Engineer: The target, a RanBP2-type domain-containing protein from an unclassified Oleiphilus, is: MIRVFSHDNAMVVHNIKNILENNGIACELKNQFGGSAAGEVPPIEVWPEIWVEETHLDKAVELIEDVMHGVSDKTHWRCSNCSEENPPAFEICWNCEKEVSLDER

The starting antibody Fv, numbered sequentially along each chain, is: VH: QVQLQESGAELMKPGASVKLSCKTSGYTFTHHYMEWLKQRPGHGLEWVGEIRPSTGKTKYNEKFKGRATFTADTSSNMAYMQLSSLTTEDSAIYYCARAHDPFNPAMAYWGQGTSVTVSS VL: DIVMTQSPSSLSVSAGEKVTLSCKSSQSLYSKFYSRNLLAWYQQKPGQAPKLLIYGASTRESGVPDRFTGSGSGTDFTLTISSVQAEDLAVYYCQNSNRDSPTFGAGTKLELK

A model of the two together, with the target as the first chain:
């Protein structure tokens, strides 16, 4: 198992995990209850982490790169509940957990 | 060790096209975007755009849209930038660069730069 | 586009002095999504490509001496060199490192007296 992602926001981590699993990559979460409270960022050592088997490393890294790049893409969607921008690949708002609707896409 | 090796200096006439290359080694070429930048003497750095080698997806700075074209060859780990309709304002050093990682998009790895001179 | 403003444009100091370089952005560079300020500092010596010094406003790149410290948040950022060495003569650029349209400051040229 090798770490491929870490983020202080648990919903960002869960969105990435869901994307990896939807692409056939089994993931293990570590520190899944760590992460930031509103307005506070904990030390990086306790951030939620995603771990995958080394055989999936290349595909996982490519998917994560595209997802992380996508938050800056003009095809991002804006959550109608909290106004935060989400990568196109996210199905749940990373900030407020609202599920994306067709109108928001 | 990540290395980006750019092609040699180019002396061009106005109206011509130039194609610059960036040979990569020390990392998996398809894992990362490739960035292109321009530096004119006394004018600092400008982002030209980027390419995703695994898909060929590109994004261009509007200043260069229609004149800059990025391509990549994943079999040789080469990225290319073609710049057409050259003017003297295109005289600059052009860099290929790669971001640190998906979480930290700052440009950690740079080619040595290719000097392009456009003179009438 | 986010405009990056650096000051001073040039600075002449003696070796061993503390130097503070300013970088201001026209919009906040804090990203909730990345949980950091998307601000980078680069050193460029004559005839060389830029070298990344600091990313995320305050994280030092591997191999960069401890005398380089990045600080600030939002729109106001600082690069501090605690004791300038002869090899620190360069132009220093700050960058909005957002992938949507990265932009650079005009640079601060550091010279030794």
């Amino acid at each position: 198992m090798i770490r491929v992602f870490s983020h202080d926001n648990a919903m960002v981590v869960h969105n990435i995990k869901n994307i990896l699993e939807n692409n056939g990559i089994a993931c293990e979460l570590k520190n899944q209850f760590g992460g930031s409270a509103a307005g506070e960022v904990p030390p990086i050592e306790v951030w939620p982490e995603i771990w995958v088997e080394e055989t999936h490393l290349d595909k996982a890294v490519e998917l994560i790169e595209d997802v992380m790049h996508g938050v800056s893409d003009k095809t991002h969607w804006r959550c109608s509940n909290c106004s935060e921008e989400n990568p196109p690949a996210f199905e749940i708002c990373w900030n407020c957990e609202k599920e994306v609707s067709l109108d928001e896409r | 060790q990540v290395q980006l090796q750019e092609s040699g200096a180019e002396l061009m006439k106005p109206g011509a096209s130039v194609k610059l290359s960036c040979k990569t080694s020390g990392y998996t070429f398809t894992h990362h975007y490739m960035e292109w930048l321009k530096q004119r003497p006394g004018h600092g750095l400008e982002w030209v755009g980027e390419i995703r080698p695994s898909t060929g997806k590109t994004k261009y700075n509007e200043k260069f849209k229609g004149r800059a074209t990025f391509t990549a060859d994943t079999s040789s780990n080469m990225a290319y930038m073609q710049l057409s309709s050259l003017t003297t304002e295109d005289s600059a050093i052009y860099y290929c660069a790669r971001a640190h990682d998906p979480f930290n998009p700052a440009m950690a790895y740079w080619g040595q730069g290719t000097s392009v001179t456009v003179s009438s | 586009d986010i405009v990056m403003t650096q000051s001073p444009s040039s600075l002449s100091v003696s070796a061993g002095e503390k130097v503070t370089l300013s970088c201001k952005s026209s919009q906040s560079l804090y990203s909730k999504f990345y949980s950091r300020n998307l601000l980078a500092w680069y050193q460029q010596k004559p005839g060389q490509a830029p070298k990344l010094l600091i990313y995320g406003a305050s994280t030092r790149e591997s191999g960069v001496p401890d005398r380089f410290t990045g600080s600030g948040s939002g729109t106001d950022f600082t690069l501090t060199i605690s004791s300038v060495q002869a090899e620190d003569l360069a132009v220093y650029y700050c960058q909005n490192s957002n992938r949507d349209s990265p932009t650079f400051g005009a640079g601060t040229k550091l010279e030794l007296k």

Where does it sit?

Analyst: Along a helical stretch of the target carrying acidic D58, E62, E65 and D66, followed by M68 and H69. It also reaches loop residues H7, D8, F90 and W94. All structures and effects here come from computational prediction, not measurement.

Engineer: The first candidate is heavy-chain Y33N with light-chain F33W/S35K. The tyrosine lies against target E65 and H69, and the serine hydrogen-bonds to D8. The phenylalanine nestles among V12, M68, V71, P87, F90 and W94, its backbone bonding to H7.

Analyst: The combination is predicted to be harmful. No reliable pose emerges, and the mutations cannot be blamed individually. The starting design remains the template.

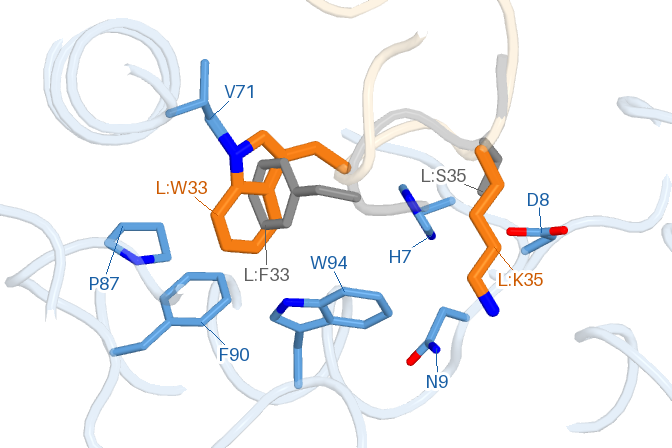
Light-chain F33W/S35K near target D8, F90 and W94, with old side chains gray, new ones orange and target residues blue. Here and below, any dashes link polar atoms that lie close in one sampled model; the discussion ignores those that don't recur across predictions.

Engineer: What about light-chain F33L alone, in that hydrophobic pocket?

Analyst: It is predicted to impair binding, and the placement becomes uncertain. Leucine is hydrophobic too, but probably cannot fill the space as a flat ring does.

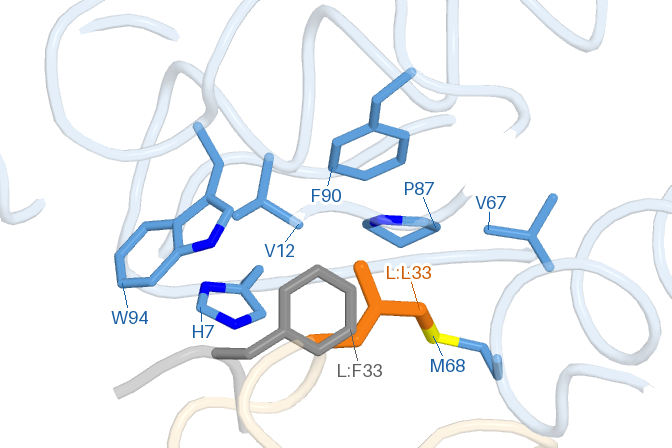
Light-chain F33L with target V12, M68, F90 and W94.

Engineer: Light-chain R99 in CDR-L3 forms a salt bridge with target E65 and rests on H69. How does R99L fare?

Analyst: It is predicted to be harmless, without improving on the template, so arginine stays. Leucine keeps the H69 contact and gives up the salt bridge, suggesting that the charge is dispensable.

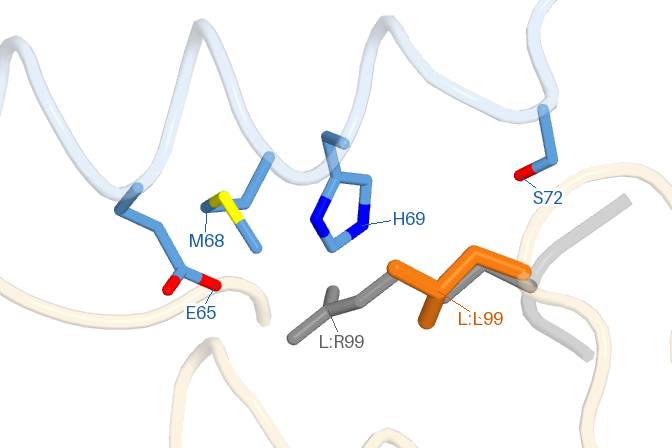
Light-chain R99L with target E65 and H69.

Engineer: And heavy-chain Y33N with light-chain S35Q, changing the ring against target E65 and H69 and the serine bonded to D8?

Analyst: The predicted effect is negative, with no dependable pose. Y33N appears in both unfavorable combinations, so losing its ring is a plausible cause, but it is never tested alone.

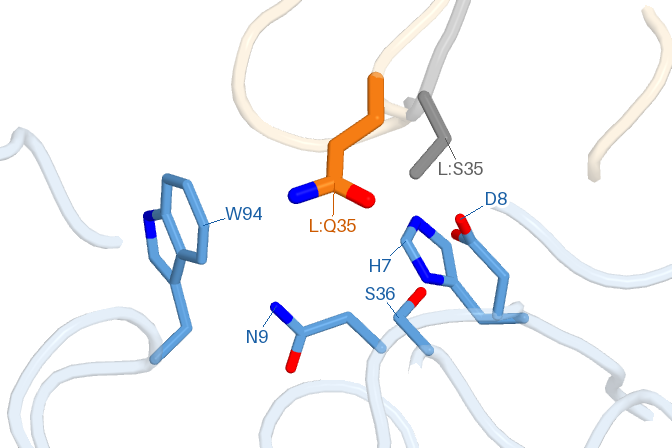
Light-chain S35Q with target H7, D8 and N9.

Engineer: Heavy-chain F103 in CDR-H3 leans on target H7 and W47. What does F103Q do?

Analyst: It is predicted to improve binding and enters the template. Glutamine leaves W47, lies against F5 and H7, and hydrogen-bonds to the backbone of S6. An amide probably suits this strand because it can pair with backbone groups, which phenylalanine's ring cannot.

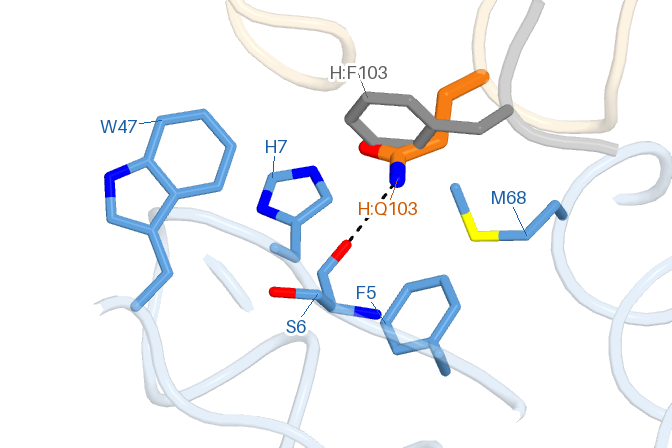
Heavy-chain F103Q with target F5, S6, H7 and W47.

Engineer: Next is heavy-chain K59T/Q103A with light-chain K32T. Besides those glutamine contacts, K59 bonds to the target's S72 backbone, and K32 lies against E84 and W94.

Analyst: This is computed to be strongly unfavorable, and no convincing pose forms. Shortening all these polar side chains may remove too much support, though their shares are unclear.

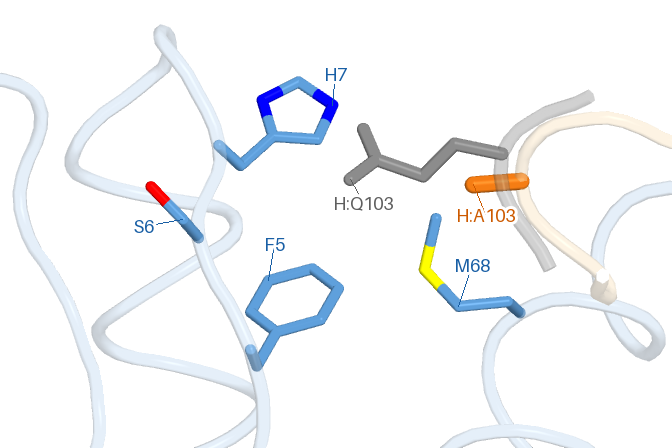
Heavy-chain Q103A, overlaid on the earlier pose, with target F5, S6 and H7.

Engineer: In CDR-H1, heavy-chain T30 hydrogen-bonds to target E62, while H31 bonds to D58 and touches V61. What about T30R/H31Y?

Analyst: The pair is predicted to be helpful and is carried forward. Y31 rests against D58 and E62, and heavy-chain T28 picks up a bond to D58. R30 has no stable partner. The larger ring may cover the helix better, or arginine may complement its negative charge from a distance.

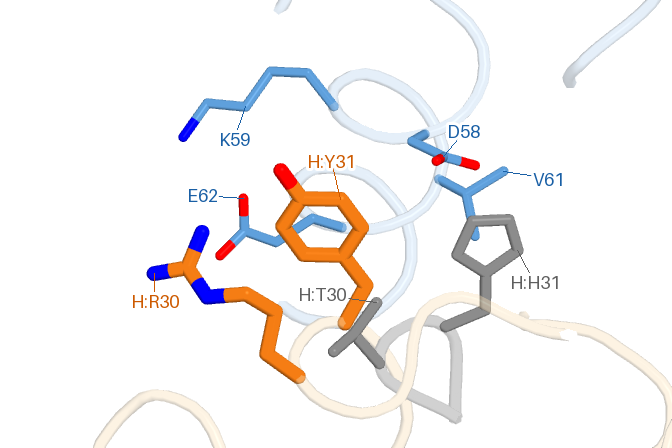
Heavy-chain T30R/H31Y with target D58, K59, V61 and E62.

Engineer: Light-chain F33 still occupies the pocket by target M68, F90 and W94. How does F33T compare?

Analyst: It is predicted to impair binding severely, leaving no trustworthy pose. Small, partly polar threonine presumably leaves much of the pocket empty.

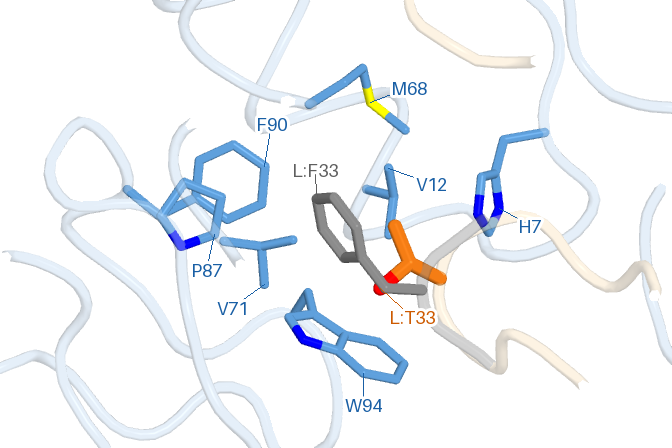
Light-chain F33T, overlaid on the earlier pose, with target V12, M68, F90 and W94.

Engineer: What about light-chain K32T alone? The lysine now lies on target W94 and hydrogen-bonds to N95.

Analyst: The predicted effect is strongly negative. Threonine still touches W94 and bonds to E84 instead of N95, so the contacts hardly explain the size of the loss. Lysine's reach and positive charge near E84 may matter.

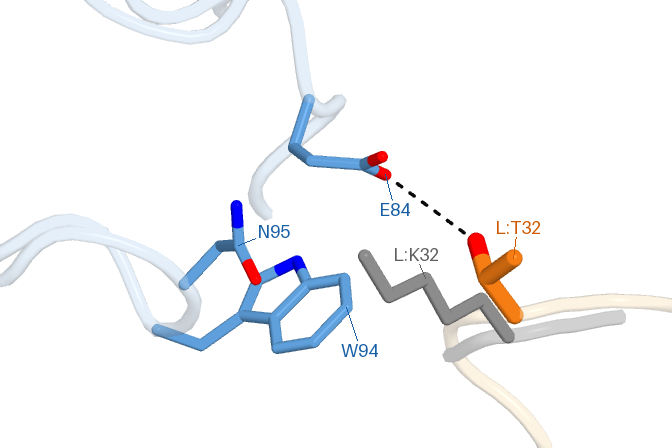
Light-chain K32T with target E84, W94 and N95.

Engineer: And light-chain F33A, trimming the ring among target V12, M68, F90 and W94 to a methyl group?

Analyst: That is computed to be highly unfavorable, with the pose unresolved. Together with leucine and threonine, it suggests that this pocket needs the bulk and shape of the ring.

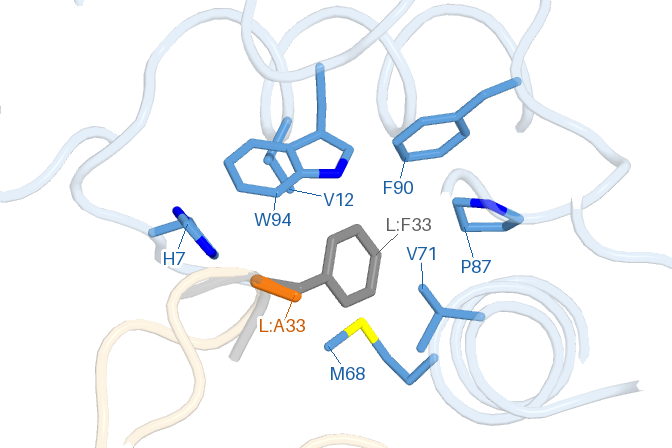
Light-chain F33A, overlaid on the earlier pose, with target V12, M68, F90 and W94.

Engineer: Now heavy-chain Y31H/Y33P/P102Y. Y31 contacts target D58 and E62, Y33 contacts E65 and H69, and P102 sits on V61, I64 and E65.

Analyst: The set is predicted to be very harmful. The antibody shifts: H31 meets target I2, E54 and L57, P33 has no lasting contact, and Y102 retains only V61. Heavy-chain E50 also loses H69. Removing one ring and adding another probably spoils the fit along the helix.

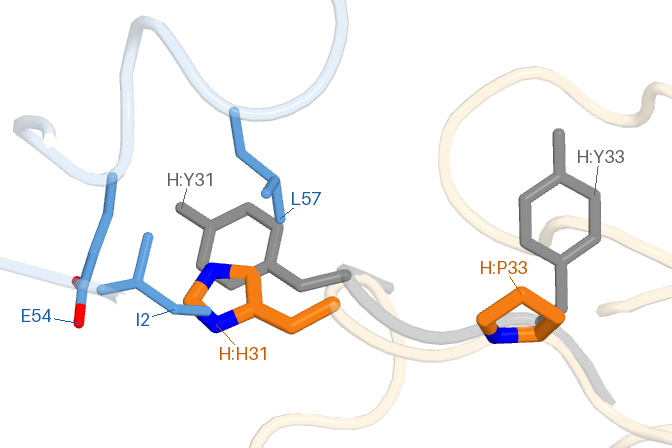
Heavy-chain Y31H/Y33P, with the old binder overlaid on the new pose, near target I2, E54 and L57.

Engineer: Light-chain Y34 rests on target M68 and hydrogen-bonds to its backbone. What happens with Y34L?

Analyst: It is predicted to impair binding. Leucine only grazes H7 and M68, likely because it lacks tyrosine's reach and hydroxyl.

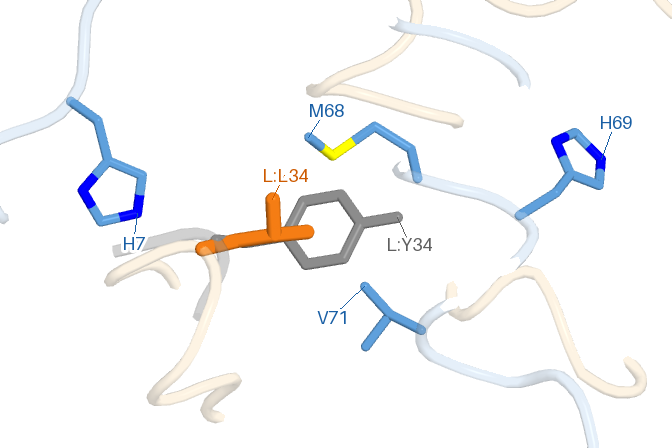
Light-chain Y34L with target H7 and M68.

Engineer: What about light-chain R99W, replacing the arginine that pairs with target E65 and touches H69?

Analyst: It is computed to be unfavorable. Tryptophan keeps H69, and heavy-chain R52 takes up a salt bridge with E65, but heavy-chain E50 no longer packs against H69. Since leucine is tolerated, the bulky indole is a likelier cause than the missing charge.

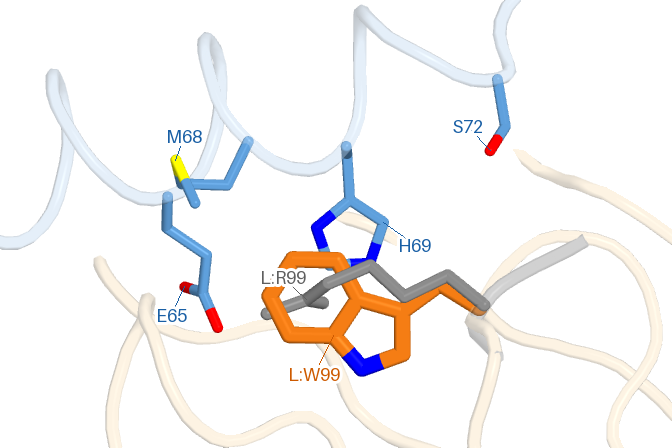
Light-chain R99W with target E65, M68 and H69.

Engineer: Heavy-chain K59 in CDR-H2 now just brushes target H69 and S72. How does K59Y do?

Analyst: The predicted effect is positive, and the template takes it. Tyrosine lies against H69 and D73 and hydrogen-bonds to D73. A rigid ring seems to make better use of this surface than a flexible lysine.

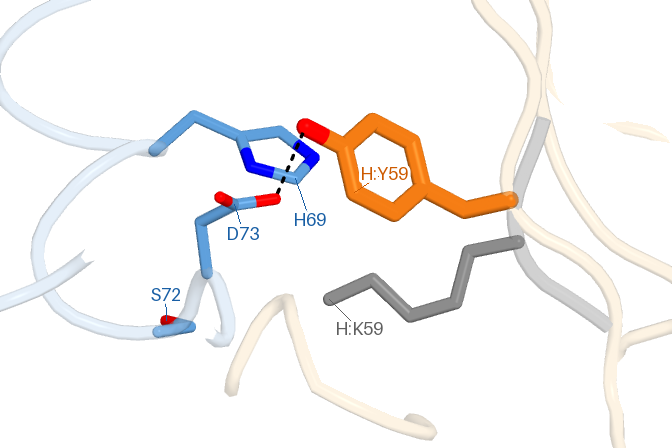
Heavy-chain K59Y with target H69, S72 and D73.

Engineer: Consider heavy-chain F29L/A99H with light-chain R99Y. F29 has no consistent target contact, A99 scarcely reaches E65, and R99 still pairs with E65 and touches H69.

Analyst: Together they are predicted to improve binding, and all join the template. Heavy-chain H99 hydrogen-bonds to E65, light-chain Y99 spreads over E65, M68 and H69, and L29 makes no steady contact. Heavy-chain Y59 loses its packing on D73. Histidine may take over polar support of E65 while tyrosine, slimmer than tryptophan, adds coverage, but no mutation earns the credit alone.

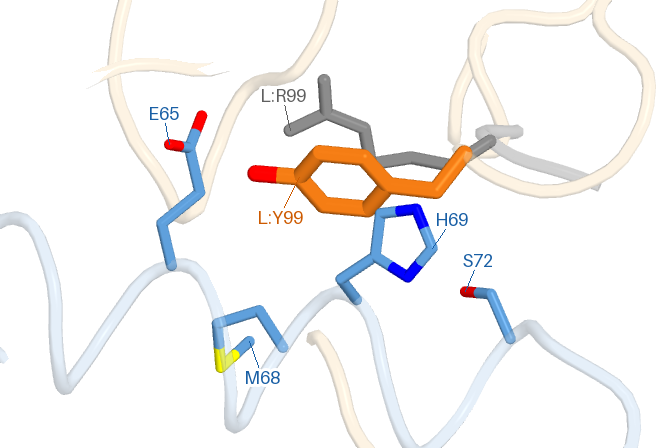
Light-chain R99Y with target E65, M68 and H69.

Engineer: Next, heavy-chain H32Y/Y59K with light-chain S35G. H32 skims target V61 and E65, Y59 rests on H69, and S35 bonds to D8.

Analyst: This candidate is predicted to be harmful. Y32 bonds to D58 and contacts V61, but K59 hardly reaches H69 and G35 loses D8. Those losses may outweigh the gain, consistent with the earlier preference for tyrosine at heavy-chain 59.

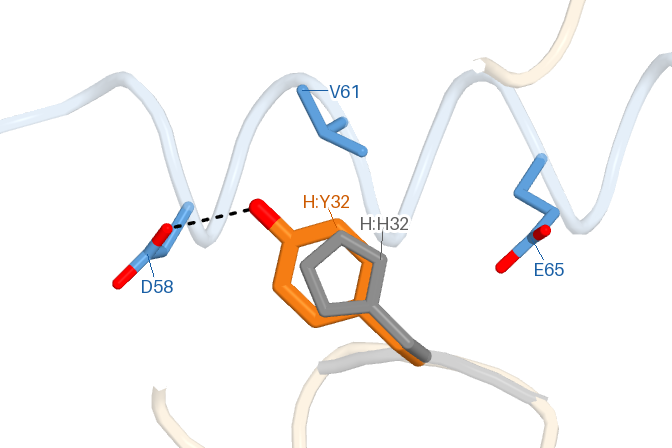
Heavy-chain H32Y with target D58, V61 and E65.

Engineer: And heavy-chain T28I, where threonine now only grazes target D58?

Analyst: The predicted effect is neutral, so the template stands. Isoleucine's contact with D58 is equally faint, suggesting that this edge position contributes little.

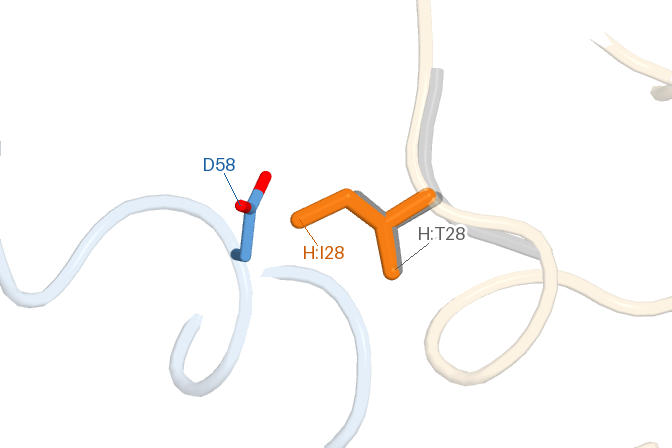
Heavy-chain T28I with target D58.

Engineer: Which design comes out best overall?

Analyst: The one with heavy-chain F29L/T30R/H31Y/K59Y/A99H/F103Q and light-chain R99Y. It is predicted to bind far better than the start, with a confidently modelled interface. Its sequence is: VH: QVQLQESGAELMKPGASVKLSCKTSGYTLRYHYMEWLKQRPGHGLEWVGEIRPSTGKTYYNEKFKGRATFTADTSSNMAYMQLSSLTTEDSAIYYCARHHDPQNPAMAYWGQGTSVTVSS VL: DIVMTQSPSSLSVSAGEKVTLSCKSSQSLYSKFYSRNLLAWYQQKPGQAPKLLIYGASTRESGVPDRFTGSGSGTDFTLTISSVQAEDLAVYYCQNSNYDSPTFGAGTKLELK

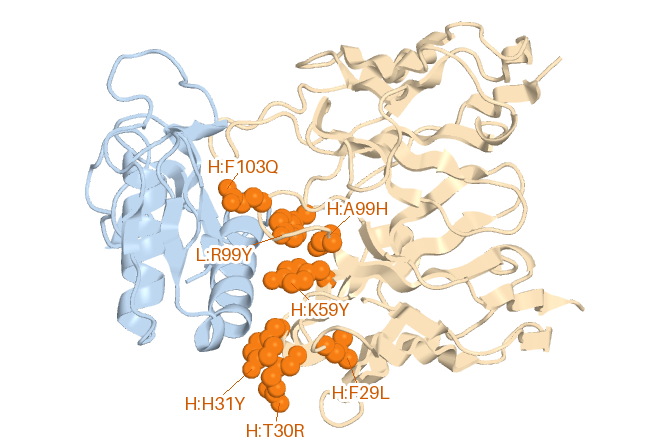
The whole final complex, with the target pale blue, the binder pale orange and side chains that differ from the start as orange spheres.

Engineer: So what does this target want from a binder?

Analyst: The predictions favor light-chain F33 filling the hydrophobic pocket, flanked by long, positive K32 near target E84 and W94, and by Y34 bonding to the M68 backbone. They also favor glutamine at heavy-chain 103 for the S6 backbone and tyrosine at heavy-chain 59 against H69.

Along the acidic helix, the best model combines rings with polar partners: tyrosines at heavy-chain 31 and 33 and light-chain 99, with heavy-chain R52 and H99 engaging E65. Those choices rest mainly on combined mutations and modelled contacts, so each is less certain.

The predictions argue against smaller side chains at light-chain 32, 33 or 34, and against tryptophan at light-chain 99. More tentatively, they discourage replacing heavy-chain Y33 or giving up light-chain S35's bond to target D8.